# Side-chain recognition between a minibinder and a DUF2190 family protein

The target, a DUF2190 family protein: MAKKAHDDVIDGALIVVRSNCTRMTACVGEPTTYAEANTGGAKCLAVATMVAGDFTLSAGDVSGRKIRVGAKSGVSITATGSVDHIALLDVTNARLLYVTTCGSQVLTSGNSMSFAAWDIEIASPV

The starting minibinder, 63 residues long: DAIVRKKFGNLEIEVDEDYILKVNGEDFLQFIQHPTFTFKSTFIDMIKDAIKKYMPEYDVKDN

Structure prediction before any mutation:
Amino acid sequence: MAKKAHDDVIDGALIVVRSNCTRMTACVGEPTTYAEANTGGAKCLAVATMVAGDFTLSAGDVSGRKIRVGAKSGVSITATGSVDHIALLDVTNARLLYVTTCGSQVLTSGNSMSFAAWDIEIASPV
Amino acid sequence: DAIVRKKFGNLEIEVDEDYILKVNGEDFLQFIQHPTFTFKSTFIDMIKDAIKKYMPEYDVKDN
């Protein structure tokens, strides 16, 4: 009904991610807490620094809104494991902002990895 | 834990097993990519704050 208001609400939530995300981490297994997903945490294999400019808010591919998380290259791997989750973290407030899955890949401590760009898309329901 | 529900005064937000978010029982938005279960609760909080800001008719209260 009020499409503008719905888009603003979706954007409001997505902007929380953009405005507060300071780290994106490669995780072995699904982190359920900030601590396990962060540097030194049991599930954390690699940490990329994130800033607001890494995020692009736009119209969804289907409908609604999306935010694109930009690619990150040259990310140091600090622990060996098979990455299968990606976490977005807010270090300032010590919170886990978003967790998603990714294709499994063996990461070896001391090497580097890249995150490909990926999207969070939220549509209006039918 | 397939359905996560929170109430904020007269506002009730629910994310169901199909990742449809409902506000007071009405479909409101849908995730295209399904985040993990942990994010359902966090996303409800983000949506509650956005509703408070952009749809003041709901008179949102914090819990």

The target's site includes a helical face bearing His6, Val9 and Ala13, the strand segments Leu96 to Thr101 and Asp119 to Ala123, and nearby loops. The binder meets it with its fourth strand, its helix and the loops flanking that helix.

All structures and all gains or losses in binding described here are computed, and none has been checked by experiment. Each candidate mutates the parent sequence, meaning the best binder so far.

## Phenylalanine 28 to tyrosine

This mutation is predicted to be very harmful. In the parent sequence, Phe28 on the binder's strand rests against target His6 and Val9. With tyrosine, no reliable complex emerges, possibly because the added hydroxyl is buried without a hydrogen-bonding partner.

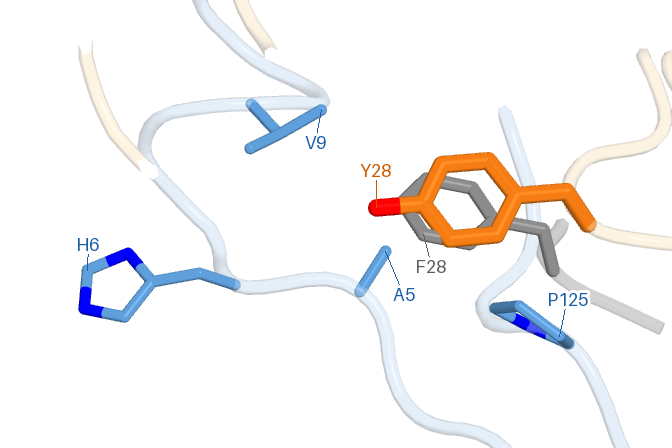
Phenylalanine 28 to tyrosine, with the old side chain gray, the new one orange, and target Ala5, His6, Val9 and Pro125 blue. These views use one predicted model apiece and draw its polar contacts as dashes; the text goes by what most predictions agree on, which may be fewer bonds.

## Phenylalanine 43 to tyrosine

Affinity is expected to fall sharply. Phe43 reaches from the binder's helix to target Ala13 and Ile122, whereas the tyrosine candidate cannot be placed with confidence. This nonpolar patch probably has little tolerance for a longer, more polar ring.

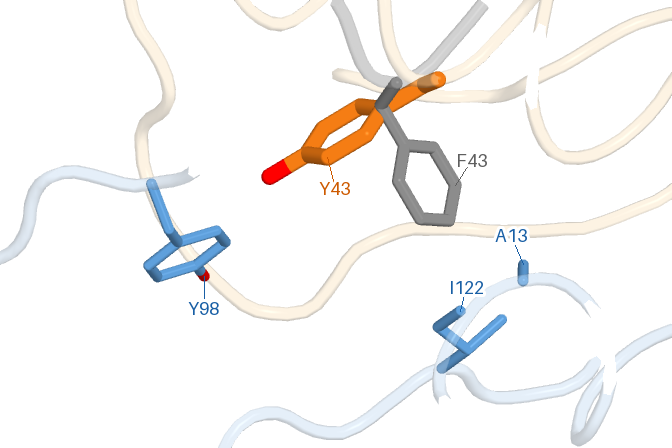
Phenylalanine 43 to tyrosine, beside target Ala13, Tyr98 and Ile122.

## Isoleucine 32 to arginine

Arginine is predicted to be harmful. Like isoleucine at this loop position, it touches target Glu121 and Ala123 and makes a backbone hydrogen bond with Glu121. It adds a salt bridge to Glu121, so the contacts alone do not explain the loss. Desolvating and ordering a flexible, charged side chain may cost more than the ion pair returns.

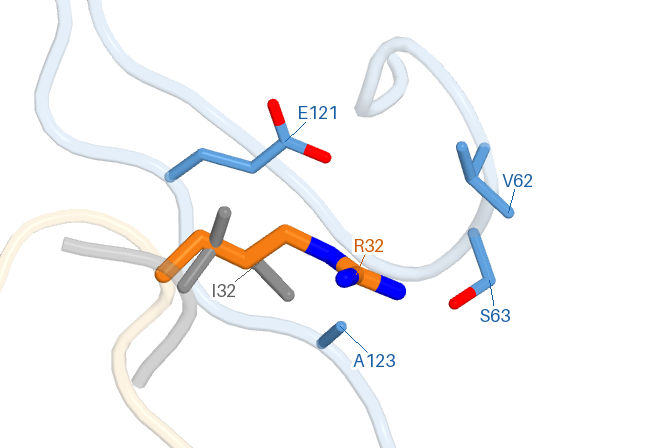
Isoleucine 32 to arginine, with target Val62, Ser63, Glu121 and Ala123.

## Leucine 29 to alanine

This mutation is expected to enhance affinity and is carried forward. Leu29, on the binder's strand, leans on target Ile122, while alanine only grazes its surroundings. Elsewhere, binder Met46 gains contact with target Leu97, and binder Met55 with target Met1. A smaller side chain may let the whole binder settle more comfortably.

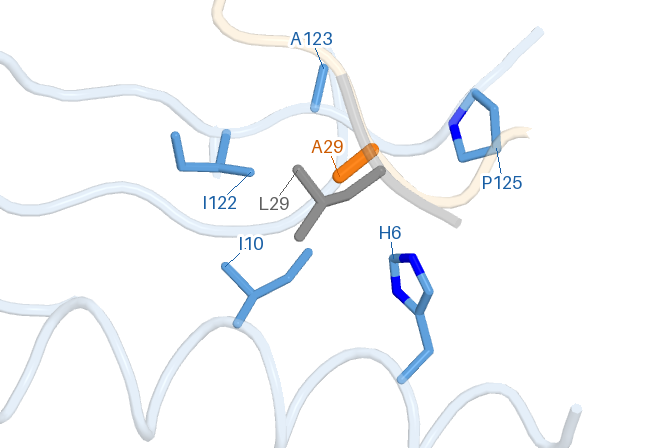
Leucine 29 to alanine, near target His6, Ile10, Ile122, Ala123 and Pro125.

## Phenylalanine 39 to glycine

Glycine is predicted to be helpful and joins the parent sequence. Early in the binder's helix, the phenyl ring lies against target Leu97 and Tyr98; glycine makes almost no contact. However, binder Thr36 gains a hydrogen bond to the backbone of target Val99, binder Thr38 meets that same valine, and binder Thr42 reaches target Leu96. Glycine usually weakens a helix, but a closer approach to the target's strand seems to outweigh that.

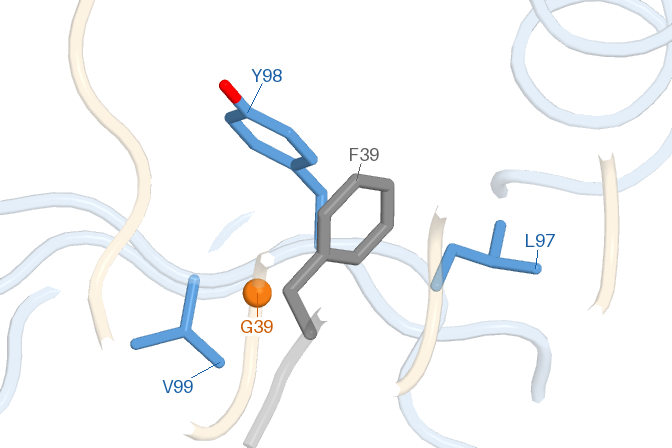
Phenylalanine 39 to glycine, opposite target Leu97, Tyr98 and Val99.

## Phenylalanine 31 to tyrosine and isoleucine 47 to phenylalanine

Together these are expected to reduce affinity greatly. Strand position 31 still touches target Ile122, and helix position 47 adds target Ile10 to Val9 and Ala13, while binder Ile32 loses target Val62. Such modest changes hardly explain the result. Crowding is plausible, but neither mutation can be singled out.

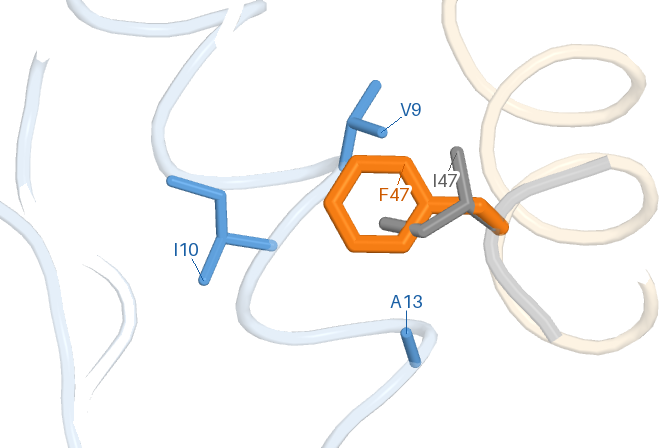
Isoleucine 47 to phenylalanine, with target Val9, Ile10 and Ala13.

## Histidine 34 to lysine

This loop mutation is predicted to be harmful. His34 hydrogen-bonds through its backbone to target Thr100, whereas lysine finds no lasting partner. Binder Thr36 also loses contact with target Thr100 and a hydrogen bond to target Val99. The binder's helix gains contacts, but apparently too little to offset the loosened loop.

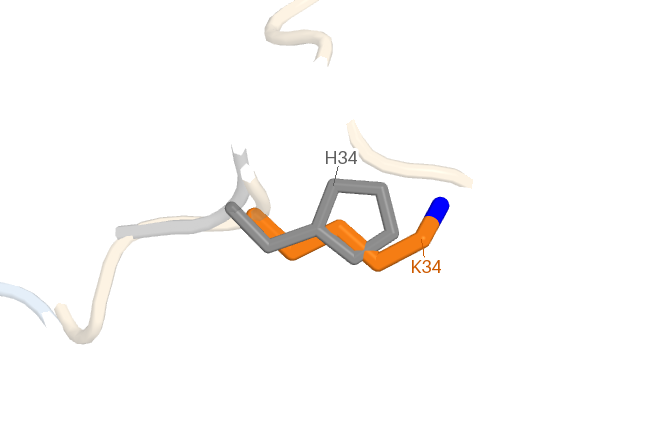
Histidine 34 to lysine, with no target residue near enough to draw.

## Alanine 29 to tyrosine

Tyrosine is expected to reduce affinity severely. Alanine sits just within reach of target His6, Ile10 and Ile122, and replacing it with the ring leaves no dependable binding arrangement. Since alanine also outperforms leucine, space here appears limited.

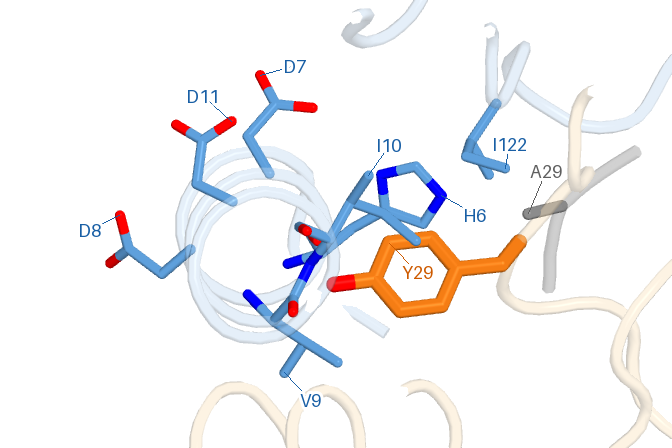
Alanine 29 to tyrosine, overlaid on the parent's pose, with target His6 to Asp11 and Ile122.

## Glycine 39 to phenylalanine and tyrosine 54 to asparagine

This pair of helix mutations is predicted to be very harmful. The restored Phe39 meets target Tyr98, but binder Thr42 loses target Leu96, and binder Phe43 loses target Leu14 and Tyr98. Asn54 scarcely reaches target Asp8 and Val9, which tyrosine covers. Phe39 alone is already disfavored, and the larger setback suggests that losing Tyr54 adds to the cost.

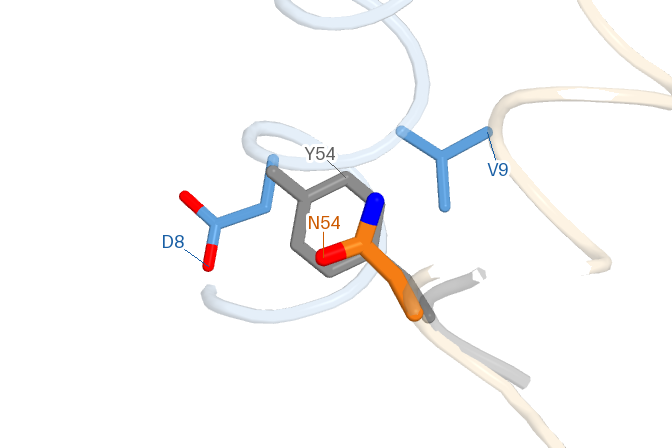
Tyrosine 54 to asparagine, beside target Asp8 and Val9.

## Threonine 42 to valine and methionine 46 to isoleucine

These helix mutations are expected to enhance affinity, and both are kept. Valine retains threonine's contacts with target Leu96 and Leu97 but gives up a hydrogen bond to the Leu97 backbone. Position 46 keeps target Ala13 and Val16 and exchanges Val17 for Leu97, while binder Thr38 gains target Glu30 and Thr32. Compact nonpolar side chains may suit this hydrophobic surface, though their separate contributions are unknown.

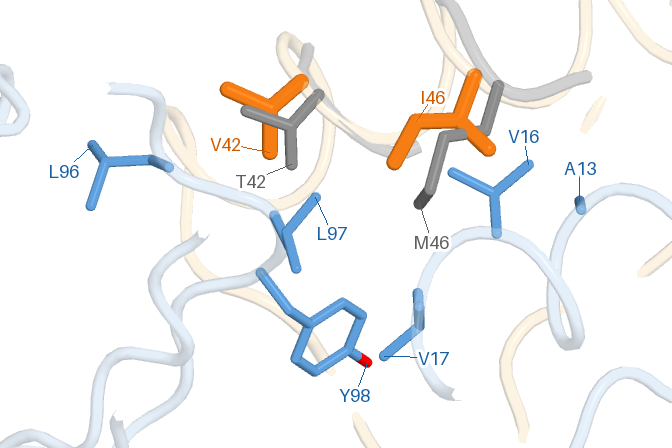
Threonine 42 to valine and methionine 46 to isoleucine, among target Ala13, Val16, Val17 and Leu96 to Tyr98.

## Alanine 29 to leucine and phenylalanine 31 to valine

The combination is predicted to be strongly harmful. Leu29 regains target Ile122, but Val31 loses the ring's contact with that residue. Binder Met55 gains target Ala5 and His6, while binder Thr38 loses target Glu30 and Val99, and binder Phe43 loses target Ala13. Moving bulk along the strand may shift how the helix sits.

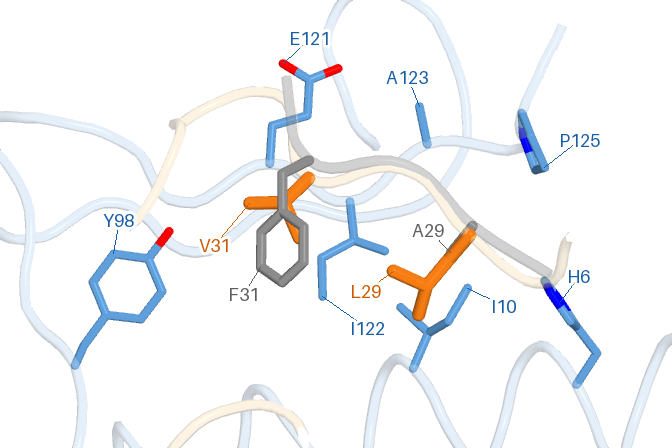
Alanine 29 to leucine and phenylalanine 31 to valine, with target residues including His6, Tyr98 and Ile122.

## Proline 35 to tryptophan

A large reduction in affinity is expected. Proline in the binder's loop touches target Tyr98, and tryptophan extends to target Ile120 and Ile122 as well. Yet the backbone hydrogen bond between binder Thr36 and target Val99 disappears, suggesting that loop geometry matters more than the extra contact.

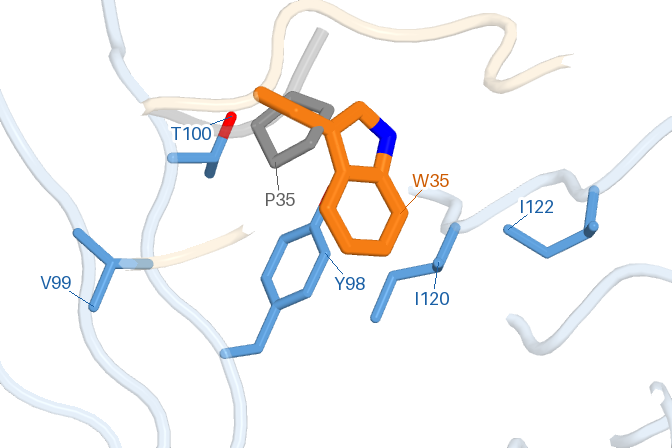
Proline 35 to tryptophan, with target Tyr98 to Thr100, Ile120 and Ile122.

## Aspartate 27 to proline and tyrosine 58 to methionine

This candidate's mutations are predicted to be helpful, and it becomes the parent sequence. On the strand, Pro27 rests against target Pro125, which aspartate only brushes. In the loop, Tyr58 has marginal contact with target Met1, and methionine has no persistent partner. Binder Ile32 recovers target Val62, and binder Met55 meets target Ala5. The nonpolar fit between prolines is a plausible cause, but neither mutation is tested alone.

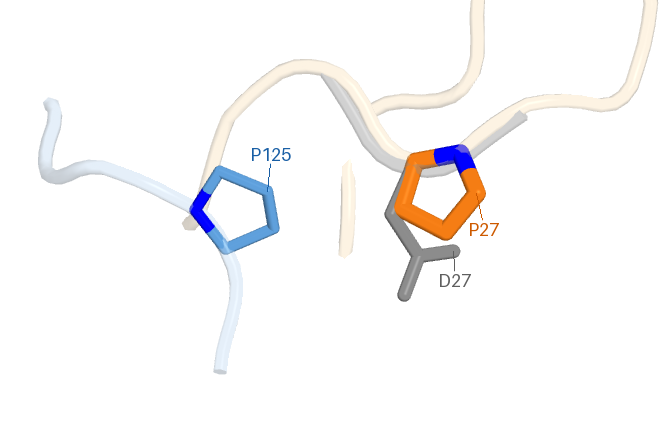
Aspartate 27 to proline, next to target Pro125.

## Glutamine 30 to asparagine and isoleucine 47 to glutamate

These mutations are expected to reduce affinity drastically, and no trustworthy complex results. Gln30 pairs with target Ala123 through its backbone, as asparagine could in principle. Ile47 lies against target Val9 and Ala13, where burying a carboxylate should be costly. Glutamate is therefore the likelier cause, on chemical grounds only.

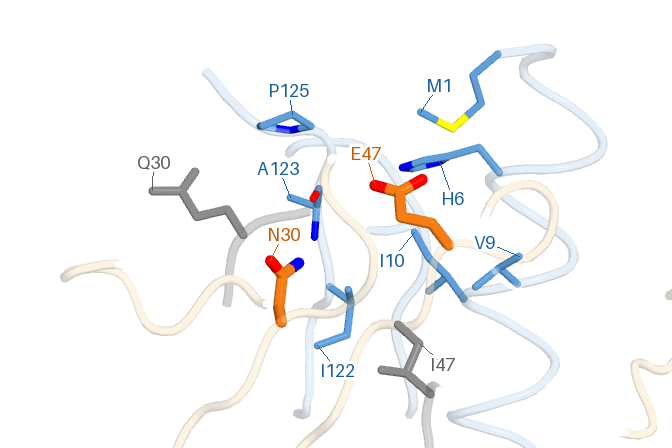
Glutamine 30 to asparagine and isoleucine 47 to glutamate, overlaid on the parent's pose, near target His6, Val9, Ile10 and Ala123.

## Phenylalanine 31 to valine and phenylalanine 43 to arginine

This pair is predicted to be highly harmful. Both parent rings contact target Ile122, and Phe43 also meets target Ala13 and Tyr98. The candidate has no convincing bound position, probably because it both shrinks this hydrophobic cluster and introduces a charge.

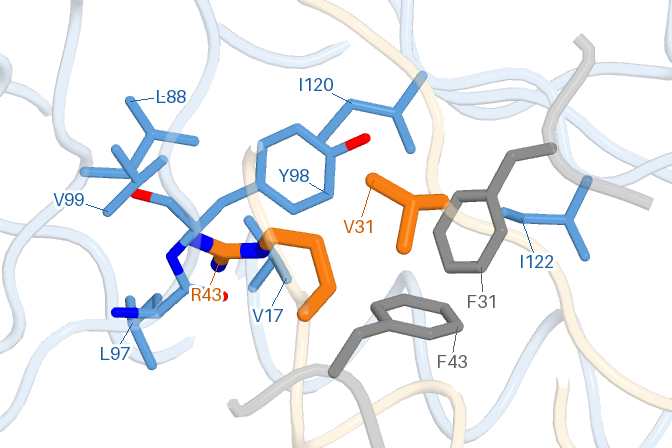
Phenylalanine 31 to valine and phenylalanine 43 to arginine, overlaid on the parent's pose, near target Leu97, Tyr98, Ile120 and Ile122.

## Phenylalanine 43 to tyrosine and isoleucine 51 to asparagine

Affinity is expected to drop steeply, and the binder's placement becomes uncertain. In the parent's helix, Phe43 sits among target Ala13, Tyr98 and Ile122, while Ile51 only skims target Val9. Tyr43 alone fares similarly in the starting design, so this result says little about Asn51.

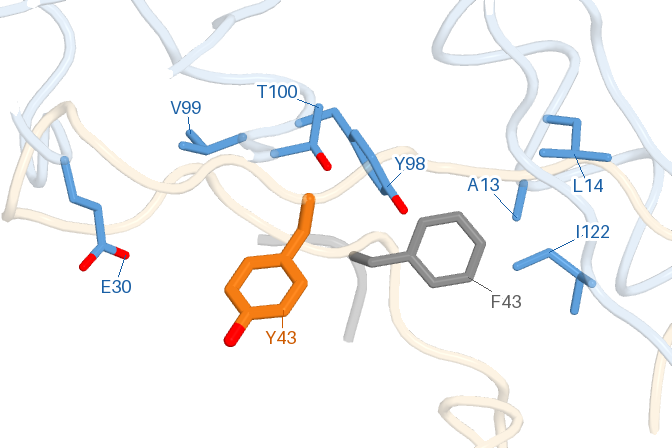
Phenylalanine 43 to tyrosine, overlaid on the parent's pose, near target Ala13, Leu14, Tyr98 and Ile122.

## The resulting design

The best design carries Pro27, Ala29, Gly39, Val42, Ile46 and Met58. Together these are expected to enhance affinity greatly over the start, and the interface is modelled with confidence.

Its sequence: DAIVRKKFGNLEIEVDEDYILKVNGEPFAQFIQHPTFTGKSVFIDIIKDAIKKYMPEMDVKDN

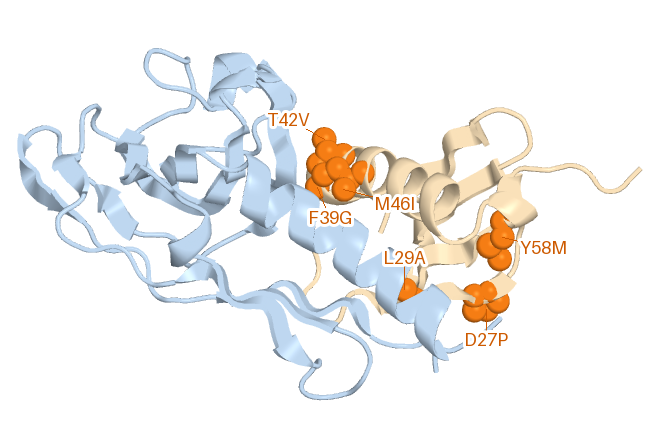
The final complex, with the target pale blue, the binder pale orange and the mutated side chains as orange spheres.

## What the target asks of a binder

The predictions favor a hydrophobic face edged by backbone hydrogen bonds. Binder Gln30, Ile32 and Thr36 pair with target Ala123, Glu121 and Val99, respectively, and Thr36 also hydrogen-bonds to target Glu30. The binder's loop fares better with Ile32, His34 and Pro35 than with the charged or bulky replacements tried.

Binder phenylalanines 28, 31 and 43 cover target Val9, Ala13 and Ile122 between them. Branched aliphatic side chains at binder positions 42, 46 and 47 suit target Leu97 and the helical face, where binder Tyr54 also lies, and binder Pro27 fits against target Pro125. Apart from Phe28 and Phe43, these preferences rest on paired mutations.

Small residues are favored at binder positions 29 and 39, apparently because they let their neighbors engage. The predictions argue against bulk there, against ring hydroxyls at 28 and 43, and, less directly, against charges at 43 and 47. An added salt bridge or a wider contact does not by itself improve predicted binding.